The target is a DUF1376 domain-containing protein from Pseudomonadota.

Target sequence: MADLPEPLTPADCDLRDFQFMPLDVSRLRDSKLVSHVPPAQCFFAVILWCASWHQIPAASLPDDDIELARLAGFGFVVKEWKKVRSGALYGWMKCSDGRLYHPVVAEKAKDAWIAK

Starting nanobody, numbered sequentially along the chain: QVQLVESGGGLVQAGGSLRLSCAASGRGFIILSMGWFRQAPGKERDIVAAIIIALGSTYYADSVKGRFTISRDNAKNTVYLQMNSLKPEDTAVYYCNANYLDLSTGRIGVSWGQGTQVTVSS

This is the structural model for those sequences.
Amino acid sequence: MADLPEPLTPADCDLRDFQFMPLDVSRLRDSKLVSHVPPAQCFFAVILWCASWHQIPAASLPDDDIELARLAGFGFVVKEWKKVRSGALYGWMKCSDGRLYHPVVAEKAKDAWIAK
Amino acid sequence: QVQLVESGGGLVQAGGSLRLSCAASGRGFIILSMGWFRQAPGKERDIVAAIIIALGSTYYADSVKGRFTISRDNAKNTVYLQMNSLKPEDTAVYYCNANYLDLSTGRIGVSWGQGTQVTVSS
Repeated sequence: MADLPEPLTPADCDLRDFQFMPLDVSRLRDSKLVSHVPPAQCFFAVILWCASWHQIPAASLPDDDIELARLAGFGFVVKEWKKVRSGALYGWMKCSDGRLYHPVVAEKAKDAWIAK
Repeated sequence: QVQLVESGGGLVQAGGSLRLSCAASGRGFIILSMGWFRQAPGKERDIVAAIIIALGSTYYADSVKGRFTISRDNAKNTVYLQMNSLKPEDTAVYYCNANYLDLSTGRIGVSWGQGTQVTVSS
């Protein structure tokens, strides 16, 4: 919609040949994810951070439960994915391209993209 | 890569039982979910049952609830489908499926077994 922020990474941000994603250990340890999200949902949150690194644009995810279930390792079991979606997507925001972005992953993705 | 090997299919009379097994093998992966799908002649491949490993939760299609039970042996990377009170409409090729984290790439991979025939005679 007209009030959504612009995408946090360039549309052509392609990090699929980068096998390592930087992790900000201080932000992770101090975040509300660790303290407020159930542990099983935190696991899927980390899986989705990793999955987003190899999306185009990097640091983004499709806002579609069918695709998200597959990216989080639920396969076709979308019903079970929906039970953990809120915690697994903690900290993600929807942008004007209709995709979800994680601001912290996006910072790291932009740094990697510039170095490329 | 994850390789999946199914066993336990066969011919059984209506009302009978079968137990399918699916063993996952390979190196450098973490299995995130495993399940069973089936495909009858002329129909699409449909989900039957699944386990989401980290949640410890199970899923069943409505058509099999109360008759089928999915279970897992963590030590052997093996899942089982206990099929009770079998009906002719359960006749299909049953496929094992796994969604896994590939530790070398960090990506989600998907593997399918070769399938095992289950035939339920009336």

Every structure and binding verdict here comes from computation rather than experiment.

## Round 1

Should the binder carrying S33→T, Y59→Q and N99→D be considered a downgrade from its parent sequence, the best design so far? No, it is predicted to be a lateral move.

In CDR1, T33 keeps serine's hydrogen bond to the target's G73 backbone and adds contact with F74. Q59 rests on target V77 as tyrosine did, while D99 gains a salt bridge to target R70. The extra contacts bring no net benefit, and the parent stays.

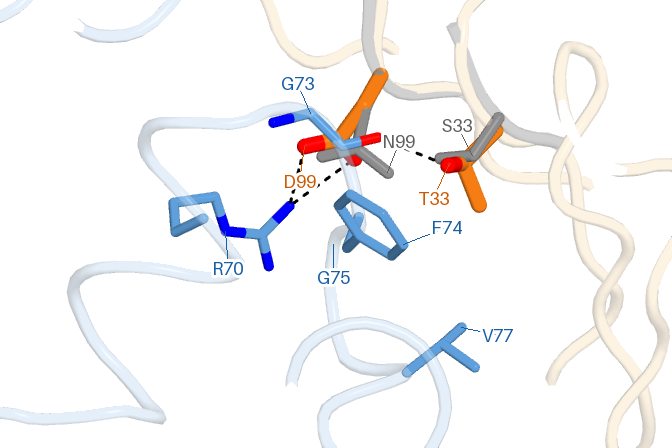
N99→D and S33→T near target R70, G73 and F74, with old side chains gray, new ones orange and target residues blue. These views use one predicted model apiece and draw its polar contacts as dashes; only those that persist from model to model count as bonds in the text.

## Round 2

Would L101→F compromise the binder's hold? Probably not; the predicted hold stays the same.

This CDR3 leucine only grazes the target's I47, whereas the larger ring lies against both I47 and C50. That nonpolar match is apparently too little to matter alone, so it is not kept.

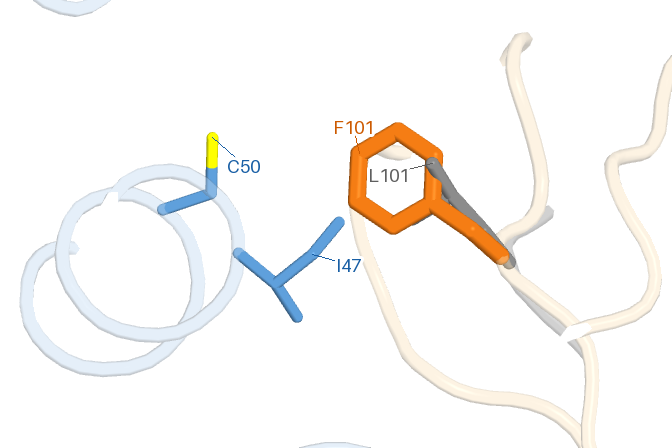
L101→F beside target I47 and C50.

## Round 3

What do L32→Y, I52→L and R107→K mean for binding? It is predicted to fall sharply, with no reliable pose emerging.

In the parent sequence, L32 lies against target F43 and G73, and I52 against F74, V77 and E80. R107 hydrogen-bonds to target H54 and the R16 backbone. Altered shapes or a shorter reach could disrupt these fits, but we cannot single out a cause.

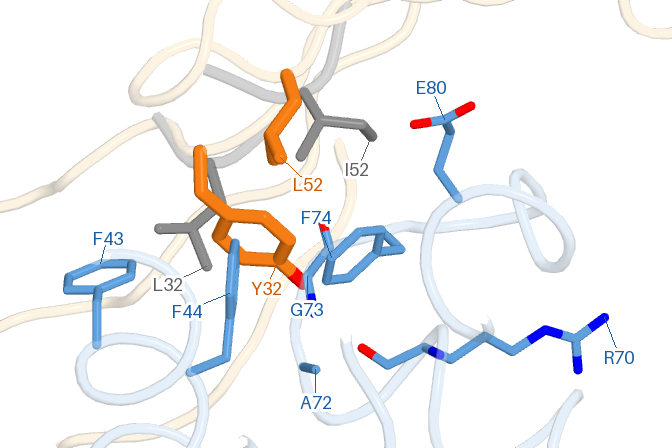
I52→L and L32→Y, overlaid on the earlier pose, near target F43, G73, F74 and E80.

## Round 4

Is the variant with S33→R, N99→M and R107→K a poorer binder? Yes, far poorer by prediction, and its placement is uncertain.

S33 and N99 both sit against the target's G73, where longer side chains may not fit. Losing R107 again is another possible explanation.

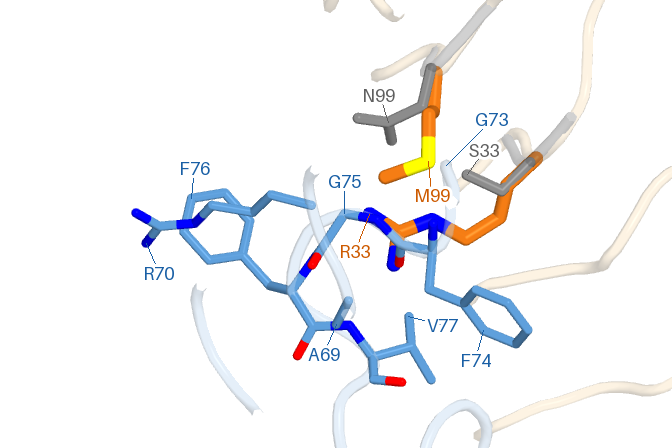
N99→M and S33→R, overlaid on the earlier pose, near target R70, G73 and F74.

## Round 5

Do G28→N, A54→E, L101→F and V110→E amount to a downgrade? No, a predicted upgrade, and this becomes the parent sequence.

In CDR2, E54 retains alanine's contacts with target F43 and F44, plausibly through its nonpolar stem. F101 again reaches target I47 and C50. E110 newly brushes target F76, and position 28 makes no lasting contact either way. Since F101 alone changes little, the gain probably needs at least one other replacement.

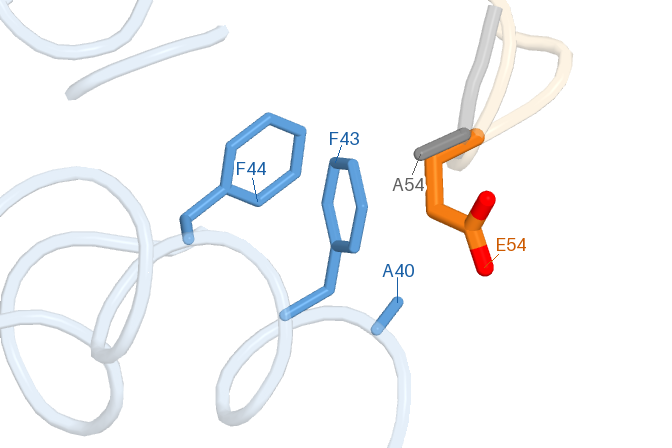
A54→E beside target A40, F43 and F44.

## Round 6

Would D102→G, I108→V and G109→Y loosen the hold? Unlikely; it is expected to tighten, and all three carry forward.

V108 meets the target's L71 just as isoleucine did, while positions 102 and 109 have no stable contact before or after. The contacts do not explain the gain; a change in CDR3's shape is one possibility.

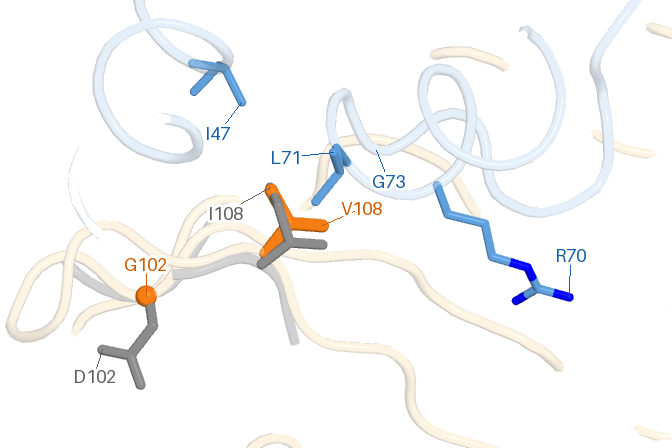
I108→V and D102→G, shown with target I47, R70, L71 and G73.

## Round 7

What is the consequence of E110→M? Predicted binding is enhanced, giving us a new parent sequence.

By now, E110 forms a salt bridge with the target's R70. Methionine gives that up and settles against target F76, while the binder's I52 loses contact with V77. Because this replacement comes alone, we can infer that covering the aromatic ring is worth more here than the charge pair.

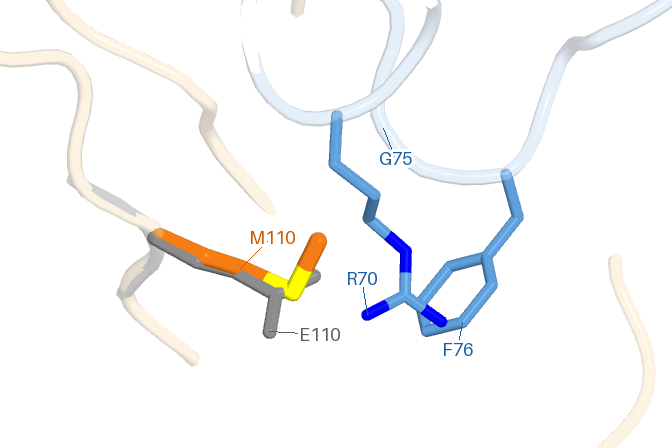
E110→M near target R70, G75 and F76.

## Round 8

Does G102→D make a poorer binder? No, an equivalent one in the model, so G102 stays.

Neither residue steadily touches the target. This reversal suggests that round 6 owes its gain mainly to V108, Y109 or both.

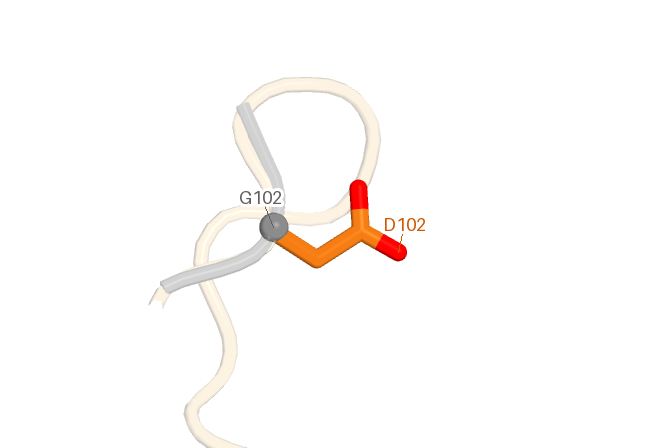
G102→D, with no target residue near enough to draw.

## Round 9

Are N28→G, E54→I, Y109→R and M110→E a step down? Yes, a predicted downgrade.

E54 touches target A40, F43 and F44 in the parent sequence, but isoleucine keeps only F43. E110 trades the F76 contact for the R70 salt bridge, undoing round 7, which probably explains part of the loss. Positions 28 and 109 remain without steady contacts.

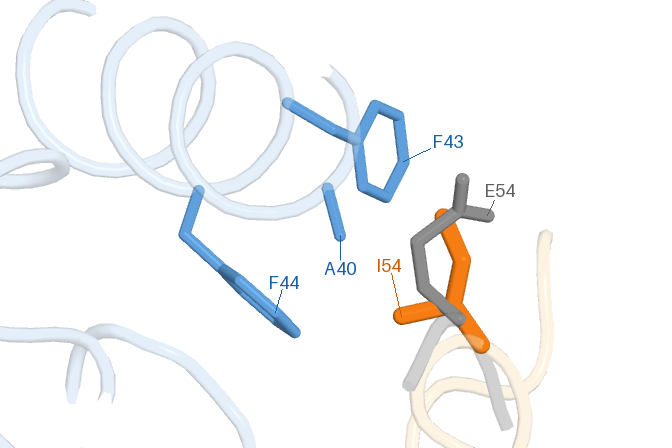
E54→I beside target A40, F43 and F44.

## Round 10

Would L32→W, E54→I, F101→H and R107→S compromise the hold? Yes, severely, according to a prediction that finds no dependable pose.

Tryptophan may crowd L32's place by target F43 and G73, and histidine is more polar than the ring that meets I47 and C50. Serine probably cannot reach target H54 as arginine does. With position 54 changing too, the blame is unresolved.

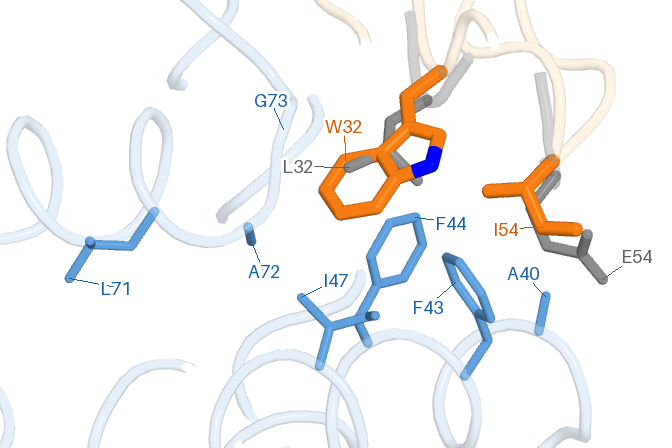
L32→W and E54→I near target A40, F43, F44 and G73.

## Round 11

How does F101→L affect binding? The prediction is essentially unaltered, and F101 remains.

Leucine gives up the contacts with target I47 and C50, while the binder's L32 picks up I47, perhaps compensating. As in round 2, the ring appears optional.

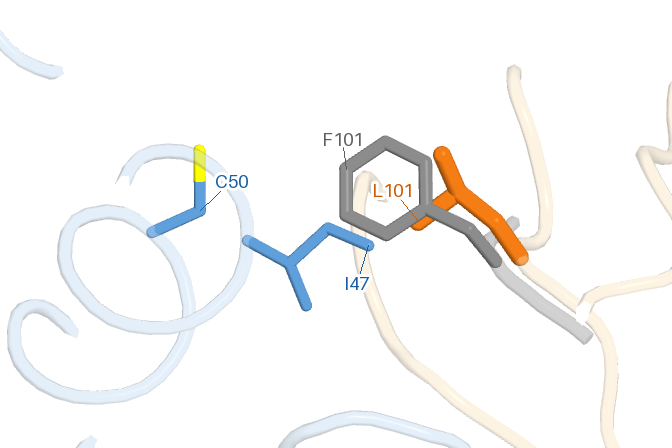
F101→L beside target I47 and C50.

## Round 12

Is the variant with S33→N, T58→N and R107→N a poorer binder? Yes, the model finds it poorer.

Position 33's hydrogen bond shifts from the target's G73 backbone to that of F74. N107 still hydrogen-bonds to target H54 but no longer lies against it, and N58 loses a faint contact with target E80. Having a hydrogen bond may thus matter less than the fit around it.

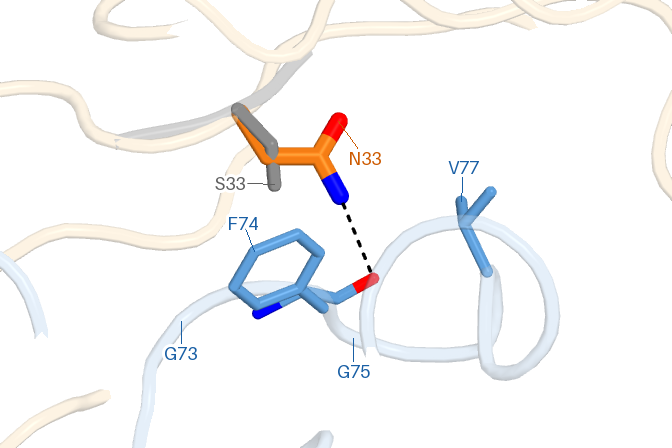
S33→N near target G73, F74, G75 and V77.

## Round 13

Should S33→P, A50→V and R107→K count as a downgrade? Yes, a large predicted one.

Proline touches target G73 and F74 but cannot donate serine's hydrogen bond. K107 stays against target H54, also without its hydrogen bond. V50 makes fuller contact with target V77 than alanine does, yet that seemingly cannot offset the polar losses.

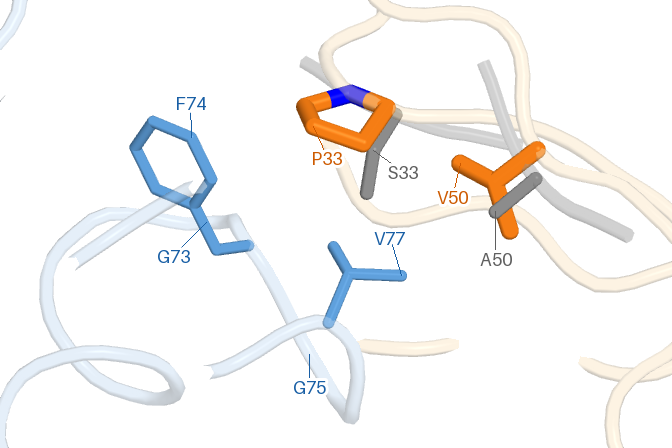
S33→P and A50→V near target G73, F74 and V77.

## Round 14

Would S33→Q, T58→A and G106→L weaken the hold? Yes, that is the prediction.

Q33 abandons the bond to target G73 and leans on V77, and A58 no longer grazes E80. L106 presses on target C50, which glycine only skims, while the binder's F101 loses C50 and V108 loses L71. The missing hydrogen bond or a rearranged CDR3 could be responsible.

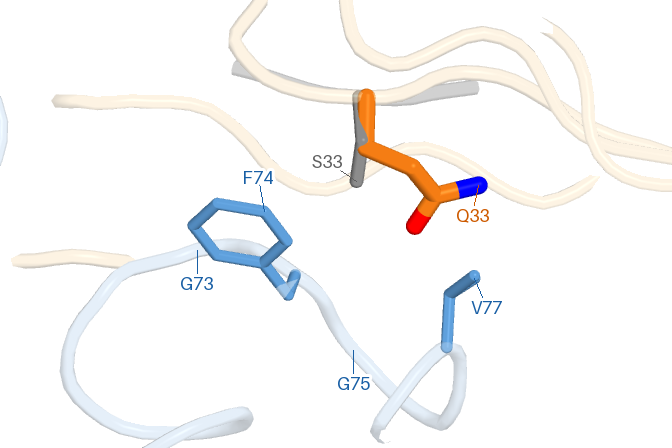
S33→Q near target G73, F74, G75 and V77.

## Round 15

What does V108→A do to binding? It reduces it, in the model.

Valine sits against the target's L71, whereas alanine only brushes R70 and L71. Isoleucine also makes the L71 contact, so the position seems to need enough nonpolar bulk to span that gap.

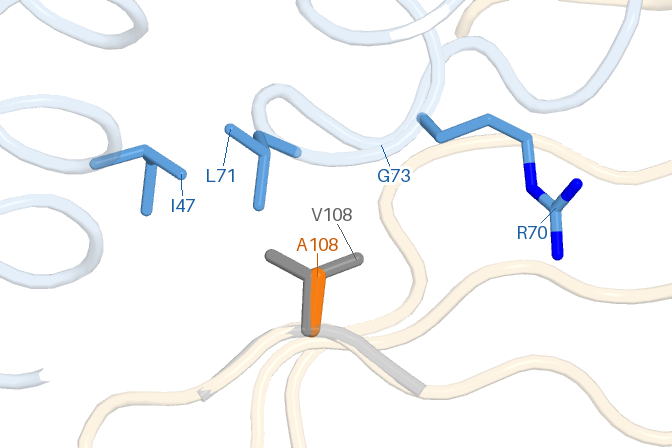
V108→A near target I47, R70, L71 and G73.

## Round 16

Does T58→K give a poorer binder? No, it is predicted to be equivalent, and the parent sequence stands.

Lysine might pair with the target's acidic E80, but like threonine it makes only glancing contact. An opposite charge nearby does not guarantee a salt bridge.

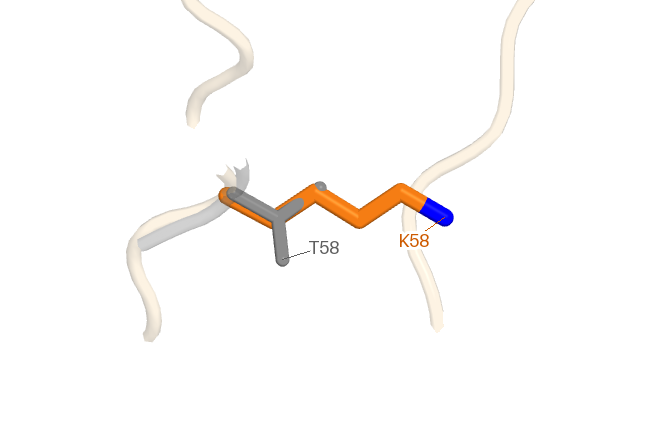
T58→K, with no target residue near enough to draw.

## What the predictions favor

The best design comes from round 7 and carries G28→N, A54→E, L101→F, D102→G, I108→V, G109→Y and E110→M. It has a confidently modelled interface and is predicted to bind far better than the start.

Final sequence: QVQLVESGGGLVQAGGSLRLSCAASGRNFIILSMGWFRQAPGKERDIVAAIIIELGSTYYADSVKGRFTISRDNAKNTVYLQMNSLKPEDTAVYYCNANYFGLSTGRVYMSWGQGTQVTVSS

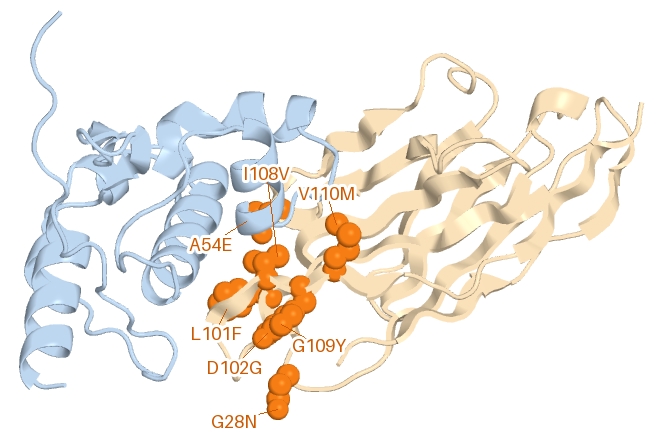
The final complex, with target pale blue, binder pale orange and side chains differing from the start as orange spheres.

The predictions favor nonpolar cover for the target's aromatic residues. The binder's L32, I52 and L55, probably with the stem of E54, cover F43, F44 and F74, while F37, W112 and M110 meet F76. The clearest lessons come from single replacements: methionine over glutamate at 110, and valine over alanine at 108, against target L71. Position 101 accepts leucine or phenylalanine.

For polar contacts, they favor a small hydroxyl side chain at binder position 33 for the target's G73 backbone, and arginine at 107 for H54. The binder's S57, never varied, bonds to target E80.

Avoid trading the F76 contact for a salt bridge to target R70. Be wary also of replacing R107, putting aromatics at 32, or moving beyond serine and threonine at 33. Every such variant has weaker predicted binding, although these changes always come with others.